Mutating a nanobody against a sperm whale galectin

The surface covered by this nanobody was a patch of β-strands and the loops around them on a galectin from the sperm whale, Physeter macrocephalus. It mixed acidic and basic side chains with a few nonpolar ones, including methionines and a tryptophan. Every structure and binding outcome described here was computed, and none was measured.

Target sequence: MAPSYSVPYTTPLPEGFEVGTVLRIRGVVNQEADRFHVNLMCSDETDSEIVLHFNPRLAESTVVINTMECGAWGSEERVLGGAFHRGQPFDLPTIAMHECFKVVVGDSESHEFIYRLPPKRARCLEVGGDVKLDLVKIF

Starting nanobody: EVQLVESGGGLVQTGGSLRLSCTASGSITILFAMGWYRQVPGTQYELVAGINSKGKTRYEDSVKGRFTISRDNAKNTLYLQMNSLKPEDTGMYYCAGAESRDDYQSWGQGTQVTVSS

The two are predicted to dock like this:
Amino acid sequence: MAPSYSVPYTTPLPEGFEVGTVLRIRGVVNQEADRFHVNLMCSDETDSEIVLHFNPRLAESTVVINTMECGAWGSEERVLGGAFHRGQPFDLPTIAMHECFKVVVGDSESHEFIYRLPPKRARCLEVGGDVKLDLVKIF
Amino acid sequence: EVQLVESGGGLVQTGGSLRLSCTASGSITILFAMGWYRQVPGTQYELVAGINSKGKTRYEDSVKGRFTISRDNAKNTLYLQMNSLKPEDTGMYYCAGAESRDDYQSWGQGTQVTVSS
């Protein structure tokens, strides 16, 4: 039986997100998608801090990347959303580097998101919004 | 969804003080995250101050030491005490809160703060 990735999808990361860790997400953007998100969170609690919020916004043709700290969204980093199209598949590797997350976006380009919170504090993965998931794998 | 209503803006001279209030139409305890944002003329929105459900706070660097955020869960109200106001603090101030971990926030209508020289 293939694994089921019912959205919203949540899974624990009991050892955190160490340097060299790769999170790979594959899925399909919904036909009438507004946005979806991938969150690396400190806990599964509703008010958890978010170490990495990766938020493709189909309506804006943009990916918004941010953190949530102490009850507030931080400063947005915006990249072109060229890898994400309504009704189409995507492949989204995220790599924990020494000083940043390296996220592959668009046409083989990558974006380096400088850590604002230690990646090892990422204890829970969540994927939500207008997306179907085919694979979630952590190396 | 929670409705948020700001009040307390106005015109004040440099060095003056204002206290902004943001009252929720329902229980504020369903909001895990709340903050004040501002939009100054010719700029994008910026976070001013945030507070989580346990009372831990965060401030934008330019307001640290001058502004204090607080919340009163019994009154479903978020406050921003603004002291030592400067002309660059002029802008429309909004409160916002989140019920979930997506990037959809409930926003108030805004309250104008104008600081004269």
């Amino acid at each position: 039986m293939a694994p089921s990735y019912s959205v919203p999808y949540t899974t624990p990361l009991p050892e955190g997100f160490e340097v060299g860790t790769v999170l790979r997400i594959r899925g399909v953007v919904n036909q009438e998608a507004d946005r979806f998100h991938v969150n690396l969170m400190c806990s599964d609690e509703t008010d958890s801090e978010i170490v990495l919020h990766f938020n493709p916004r189909l309506a804006e043709s943009t990916v918004v990347i941010n953190t949530m700290e102490c009850g507030a969204w931080g400063s947005e980093e915006r990249v072109l959303g060229g890898a994400f199209h309504r009704g189409q598949p995507f492949d989204l590797p995220t790599i924990a580097m020494h000083e940043c997350f390296k996220v592959v976006v668009g046409d083989s380009e990558s974006h380096e998101f400088i850590y604002r919170l230690p990646p090892k504090r990422a204890r829970c993965l969540e994927v939500g919004g207008d997306v179907k998931l085919d694979l979630v794998k952590i190396f | 969804e929670v409705q948020l209503v700001e009040s307390g803006g106005g015109l004040v001279q440099t060095g003056g003080s204002l206290r902004l209030s943001c009252t929720a139409s329902g229980s504020i305890t369903i909001l895990f995250a709340m903050g004040w944002y501002r939009q100054v003329p010719g700029t994008q929105y910026e976070l001013v101050a945030g507070i989580n459900s346990k009372g831990k706070t965060r401030y934008e660097d330019s307001v640290k030491g001058r502004f204090t955020i607080s919340r009163d869960n019994a009154k479903n109200t978020l406050y921003l005490q603004m002291n030592s106001l400067k002309p660059e603090d002029t802008g429309m101030y909004y409160c916002a809160g989140a019920e979930s971990r997506d990037d959809y926030q409930s926003w108030g209508q805004g309250t104008q703060v104008t600081v004269s020289s």

Residues are numbered sequentially along each chain, without an antibody numbering scheme. In the starting model, CDR1 and CDR2 lay against two target loops, one bearing T46 and D47 and the other running onward from M68. CDR3 reached across the strands, with its R101 paired to target E126, its Y104 against target D34 and R35, and its D103 and Q105 beside target W73. This design was the first lead, and each mutant was made from, and compared with, the current lead.

1. G35D in CDR1 and D102K in CDR3 made the nanobody less likely to bind, by the model. Binder G35 had made no consistent target contact, and D102 had only grazed target H37. The mutant could not be placed reliably, so there were no new contacts to interpret. A carboxylate replacing a glycine might have disturbed the nanobody itself, but the charge reversal could equally have been responsible.

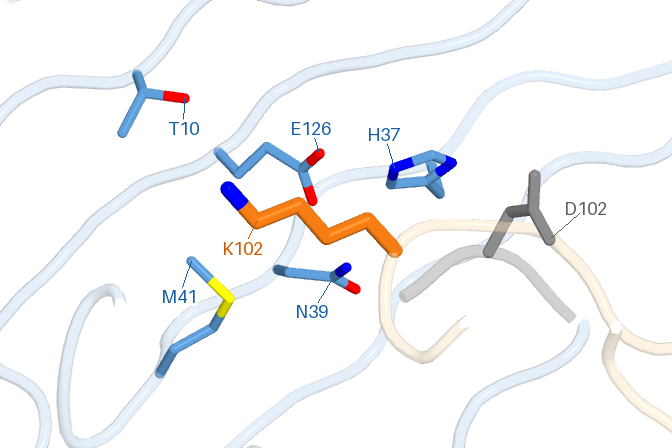
D102K near target H37, N39 and E126, with the old side chain in gray, the new one in orange and target residues in blue. Each close-up shows one of several predicted models, with close polar atoms joined by dashes; the text counts only contacts that most of the models share.

2. With S53R in CDR2 and D103N in CDR3, computed binding went up, and this mutant became the current lead. Binder R53 replaced a hydrogen bond to target D47 with a salt bridge, while its neighbor K54 lost its own bridge to D47. Binder D103 had paired with target R57 but also sat near the like charge of target E76. Neutral N103 gave up that pairing and hydrogen-bonded to target H53 and W73, adding a backbone hydrogen bond to target R35. Framework L47 also gained contacts with target G74 and S75. An amide plausibly suited these mixed charges better, although the two mutations were not separated.

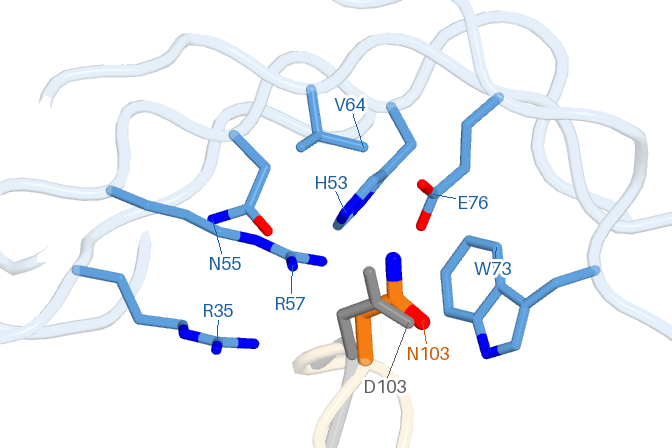
D103N among target R35, H53, R57, W73 and E76.

3. A33S in CDR1 and R58H in CDR2 left computed binding about the same, and neither was kept. Binder A33 had rested against target M68 and G71, whereas serine only brushed that loop. Binder H58 stayed against target E69 and C70 but lacked the arginine's salt bridge to E69, which suggested that this bridge was dispensable.

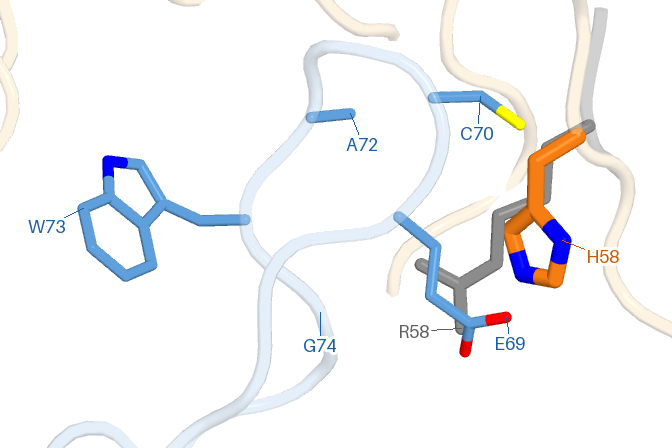
R58H beside target E69, C70 and A72.

4. The single CDR1 mutation M34I was expected to give a stronger binder, and it was carried forward. Methionine and isoleucine made the same main-chain hydrogen bond to the backbone of target G71, so the contacts did not explain the gain. A β-branched side chain favors an extended backbone and may have steadied the segment presenting that bond.

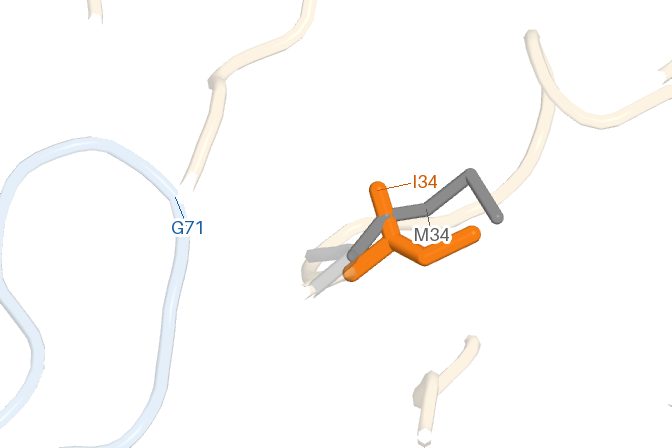
M34I next to target G71.

5. Tyrosines were introduced in CDR2 and CDR3 by R58Y and D102Y, and computed binding went down. Binder Y58 remained against target E69 and C70 without the salt bridge. Y102 engaged more than the aspartate had, lying against target H37 and making a backbone hydrogen bond to target R35. However, binder A33, R101 and N103 lost their packing with target M68, I50 and H53, respectively. The new contacts seemed to come at the expense of the surrounding fit, and the lead stood.

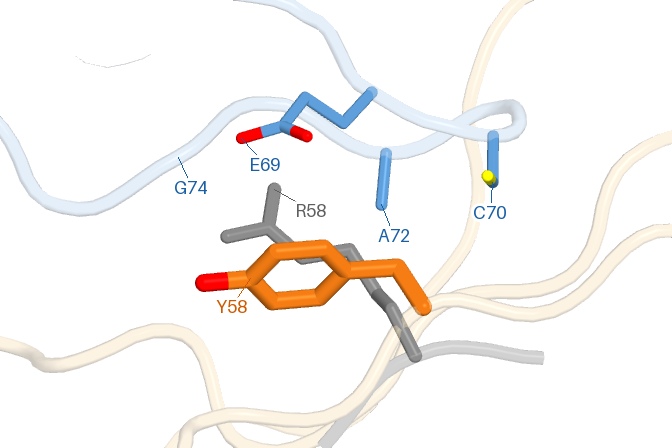
R58Y with target E69, C70, A72 and G74.

6. The mutant combining K56I in CDR2 with N103V in CDR3 was far less likely to bind, by the model. Binder I56 touched target C70 as the lysine had. V103 lost the asparagine's hydrogen bonds and packing with target H53 and W73, retaining only a glancing contact with target R35. Binder N52 also lost a backbone bond to target C70, and R101 came away from target M41. Valine's side chain cannot form hydrogen bonds, which made it the likelier cause.

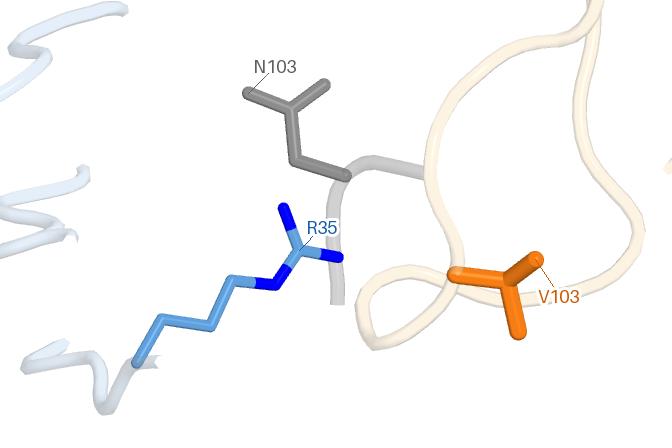
N103V near target R35, with the old binder superimposed on the new pose.

7. Q105R, alone in CDR3, sent computed binding sharply down. The glutamine had lain against target W73, and with arginine the model found no dependable arrangement for the complex. Arginine can stack well on tryptophan, but here its extra length or charge apparently could not be accommodated.

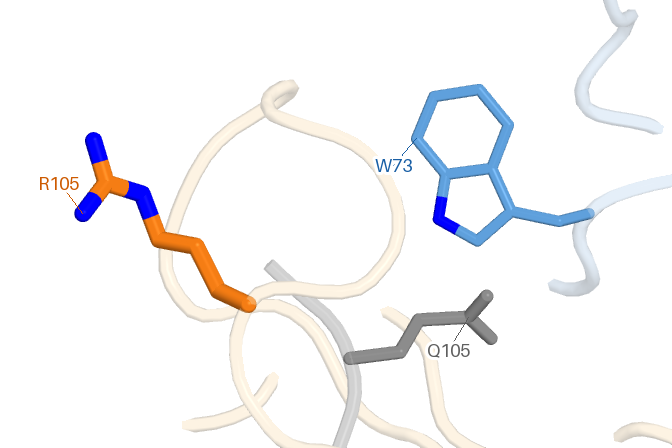
Q105R beside target W73.

8. After F32L in CDR1 and the reversion R53S in CDR2, the nanobody was about as likely to bind, by the model, and the lead was retained. Binder F32 had covered target T46, D47 and M68, while leucine reached only T46. Binder R53 had by now only a faint contact with target T46 and D47, and serine had no persistent one. Elsewhere, binder A33 left target M68 and R101 gained a backbone hydrogen bond to target N39. Losing the arginine so cheaply hinted that D103N had mattered more in mutant 2.

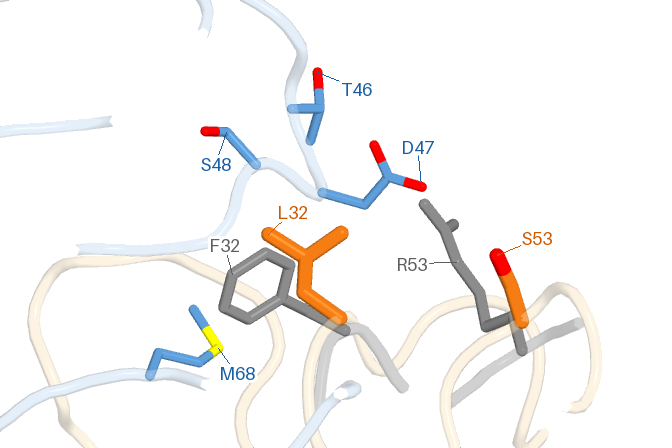
F32L and R53S with target T46, D47, S48 and M68.

9. Pairing R58Y in CDR2 with N103F in CDR3 gave what was expected to be a much weaker binder. It had no trustworthy pose. The mutations removed the side chains that had formed a salt bridge with target E69 and hydrogen bonds with target H53 and W73. R58Y had also appeared in the milder loss of mutant 5, so suspicion fell on the bulky, nonpolar ring at 103.

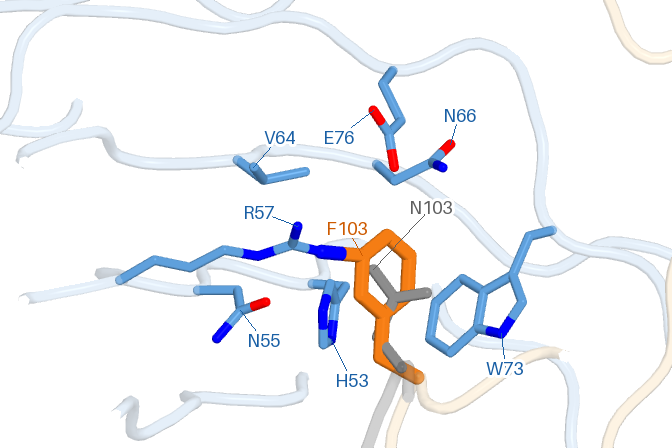
N103F among target H53, N55, R57, V64 and W73.

10. Two CDR1 mutations, T29S and F32I, raised computed binding, and both entered the current lead. Binder position 29 had no lasting target contact before or after. I32 held on to target T46 and D47 but gave up M68, and binder R101 gained a backbone hydrogen bond to target N39. That bond had also formed in mutant 8 without a net benefit, so the contacts did not fully explain the result. A better-seated CDR1 was possible, with either mutation contributing.

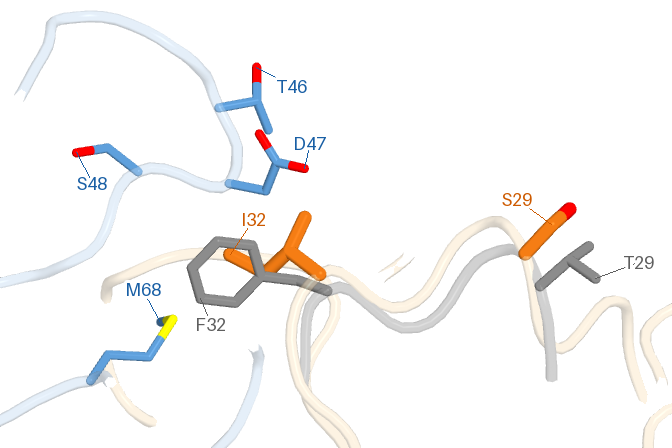
F32I and T29S with target T46, D47, S48 and M68.

11. With I34V in CDR1 and Y104M in CDR3, computed binding fell steeply. Binder V34 preserved the backbone bond to target G71. M104 still leaned on target R35 but lost the tyrosine's hydrogen bonds to target D34 and R35. Binder N103 lost its backbone bond to R35 as well, and A33 parted from target M68. Nonpolar contact alone seemed insufficient at the charged loop facing position 104.

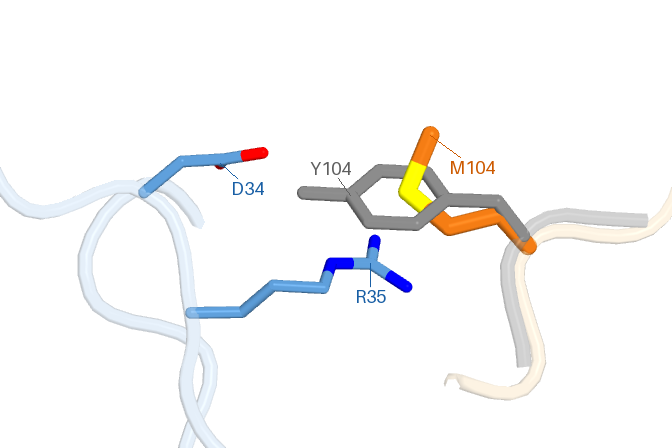
Y104M beside target D34 and R35.

12. I34V was next combined with S100T in CDR3, and computed binding was essentially unchanged, so the lead stayed. The backbone bond to target G71 survived again, and threonine lost only the serine's marginal contact with target W73. Unless S100T was compensating, valine was tolerated at 34, which pointed to Y104M as the main liability in mutant 11.

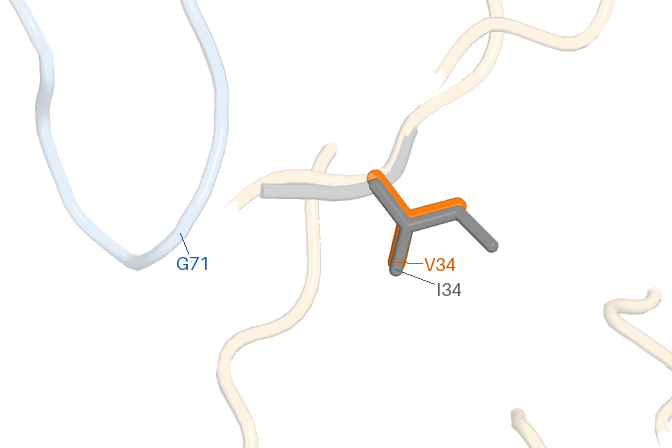
I34V next to target G71.

13. N52D in CDR2 together with N103R in CDR3 was expected to weaken binding. Binder D52 stayed against target C70 and added a main-chain hydrogen bond to it. R103 found no stable partner where asparagine had engaged target R35, H53 and W73, and binder R101 lost its bond to target N39. Arginine has ample hydrogen-bond donors, so its length or charge was probably the difficulty.

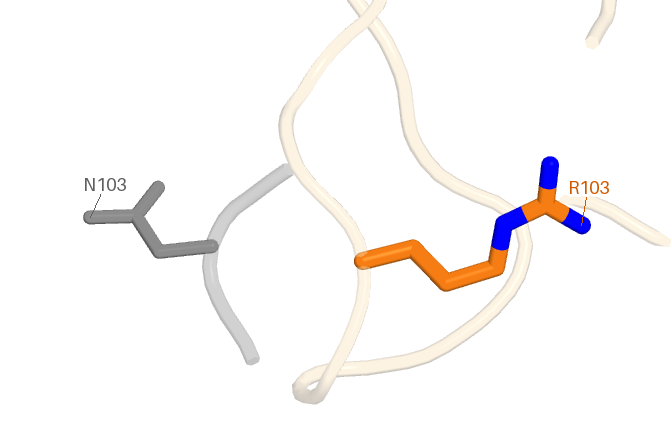
N103R with the old binder superimposed on the new pose and no target residue near enough to draw.

14. The CDR3 mutations N103F and Q105W made binding far less likely, by the model. Both original amides had touched target W73, and the aromatic pair yielded no credible placement. Large rings may have crowded the approach to that tryptophan, though their separate effects could not be judged.

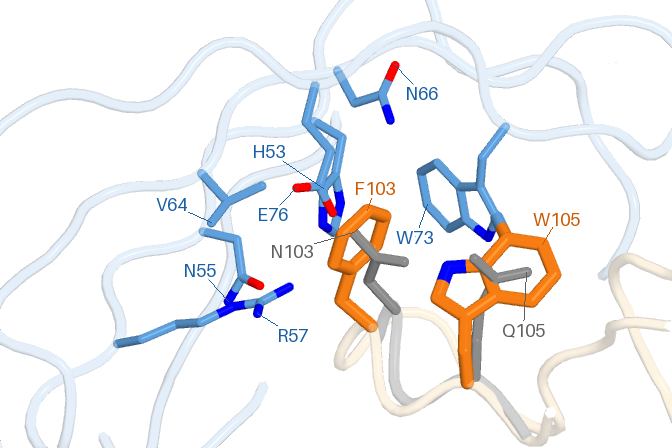
N103F and Q105W with target H53, R57, W73 and E76.

15. When A33G in CDR1 was joined by K56G in CDR2, computed binding dropped. Removing the methyl group of binder A33 cost its contact with target M68, leaving glycine just skimming target G71. Binder position 56 was at the fringe of target C70 either way. The M68 contact had been lost harmlessly in mutant 8, so added loop flexibility from the glycines may have been the larger problem.

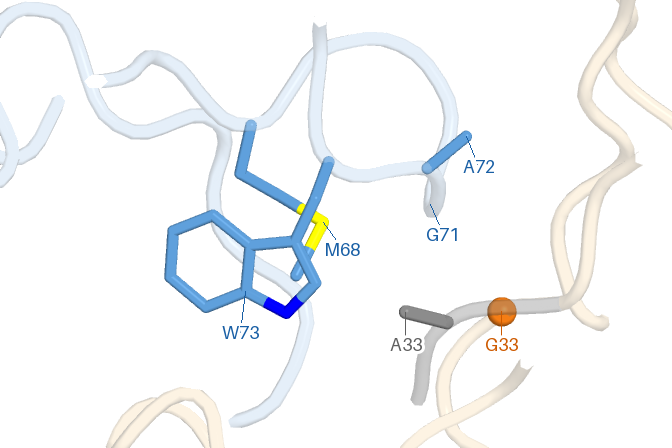
A33G near target M68, G71, A72 and W73.

16. R53E in CDR2 and Q105N in CDR3 were expected to produce a far weaker binder. Binder R53 had only grazed target D47, and neither new side chain held a target contact. Binder N103 lost its hydrogen bonds to target R35 and W73, and I32 slipped off target D47. New contacts from binder N52, K54 and R58 to target G71, D47 and A72, respectively, did not compensate. Asparagine may have been too short to reach W73, and glutamate may have been repelled by the acidic target loop.

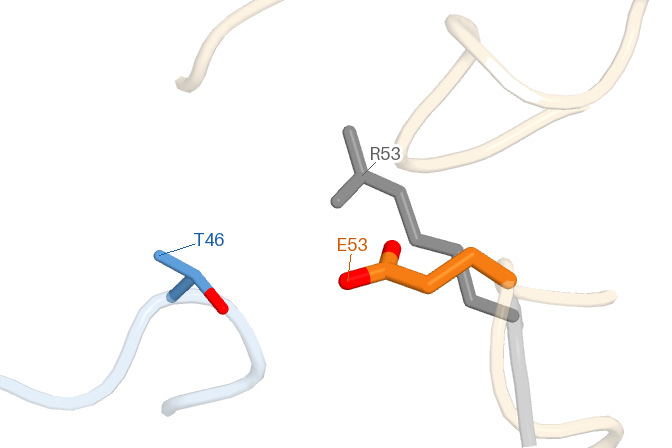
R53E near target T46, with the old binder superimposed on the new pose.

17. The adjacent CDR3 mutations N103K and Y104H lowered computed binding. Like arginine before it, binder K103 kept none of the asparagine's contacts, and R101 again lost its bond to target N39. Binder H104 retained packing and a hydrogen bond with target R35 but lost the bond to target D34. Histidine thus looked like a partial substitute for tyrosine, although either mutation could have caused the decline.

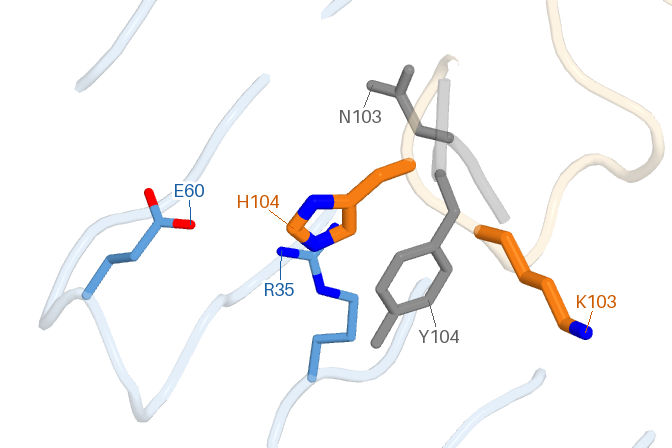
N103K and Y104H with target R35 and E60, the old binder superimposed on the new pose.

18. With R101Q and Q105V in CDR3, the nanobody was much less likely to bind, by the model, and no convincing complex emerged. Binder R101 had lain along target M41 and I50, formed a salt bridge with E126, and made hydrogen bonds to N39 and the T46 backbone. Glutamine lacked that reach and charge, but Q105 had also been removed from beside target W73, so the loss could not be assigned to R101Q alone.

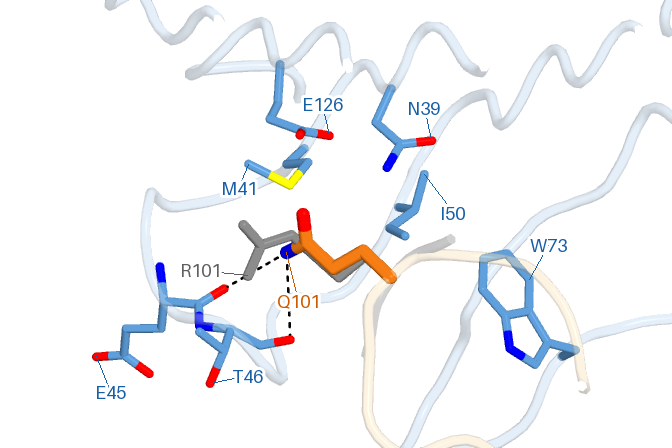
R101Q among target N39, M41, T46, I50 and E126.

The best design was mutant 10, which carried T29S, F32I, M34I, S53R and D103N relative to the start. It was expected to be a far stronger binder than the starting nanobody, and its interface was predicted with confidence.

Final nanobody: EVQLVESGGGLVQTGGSLRLSCTASGSISILIAIGWYRQVPGTQYELVAGINRKGKTRYEDSVKGRFTISRDNAKNTLYLQMNSLKPEDTGMYYCAGAESRDNYQSWGQGTQVTVSS

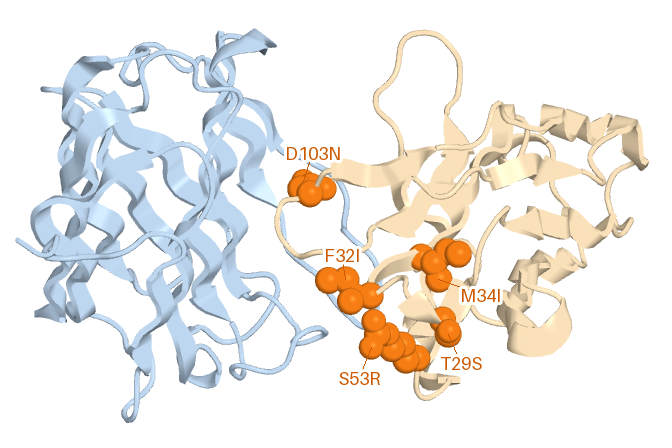
The final complex, with the target in pale blue, the binder in pale orange and side chains that differ from the start as orange spheres.

The predictions favored an interface centered on CDR3. At binder position 103 they preferred a small, neutral amide that could engage target R35, H53 and W73, and every mutant replacing it with valine, phenylalanine, arginine or lysine fared worse. They also favored tyrosine at 104 for its hydrogen bonds to target D34 and R35, glutamine at 105 against target W73, and arginine at 101 reaching target E126. Of these positions, only 105 was tested by a lone mutation.

Outside CDR3, the models favored isoleucine at binder position 34, with valine apparently acceptable, where the backbone bonded to target G71. The best design also set I32 against target T46 and D47, A33 against target M68, and CDR2 along target E69 and C70, supported by framework Y37 and L47. Binder positions 53 and 58 seemed more forgiving, accepting serine and histidine in paired mutants. The changes to avoid, by these predictions, were paired glycines in CDR1 and CDR2, loss of hydrogen bonding at 104, and bulky, nonpolar or positively charged replacements for the amides that met target W73.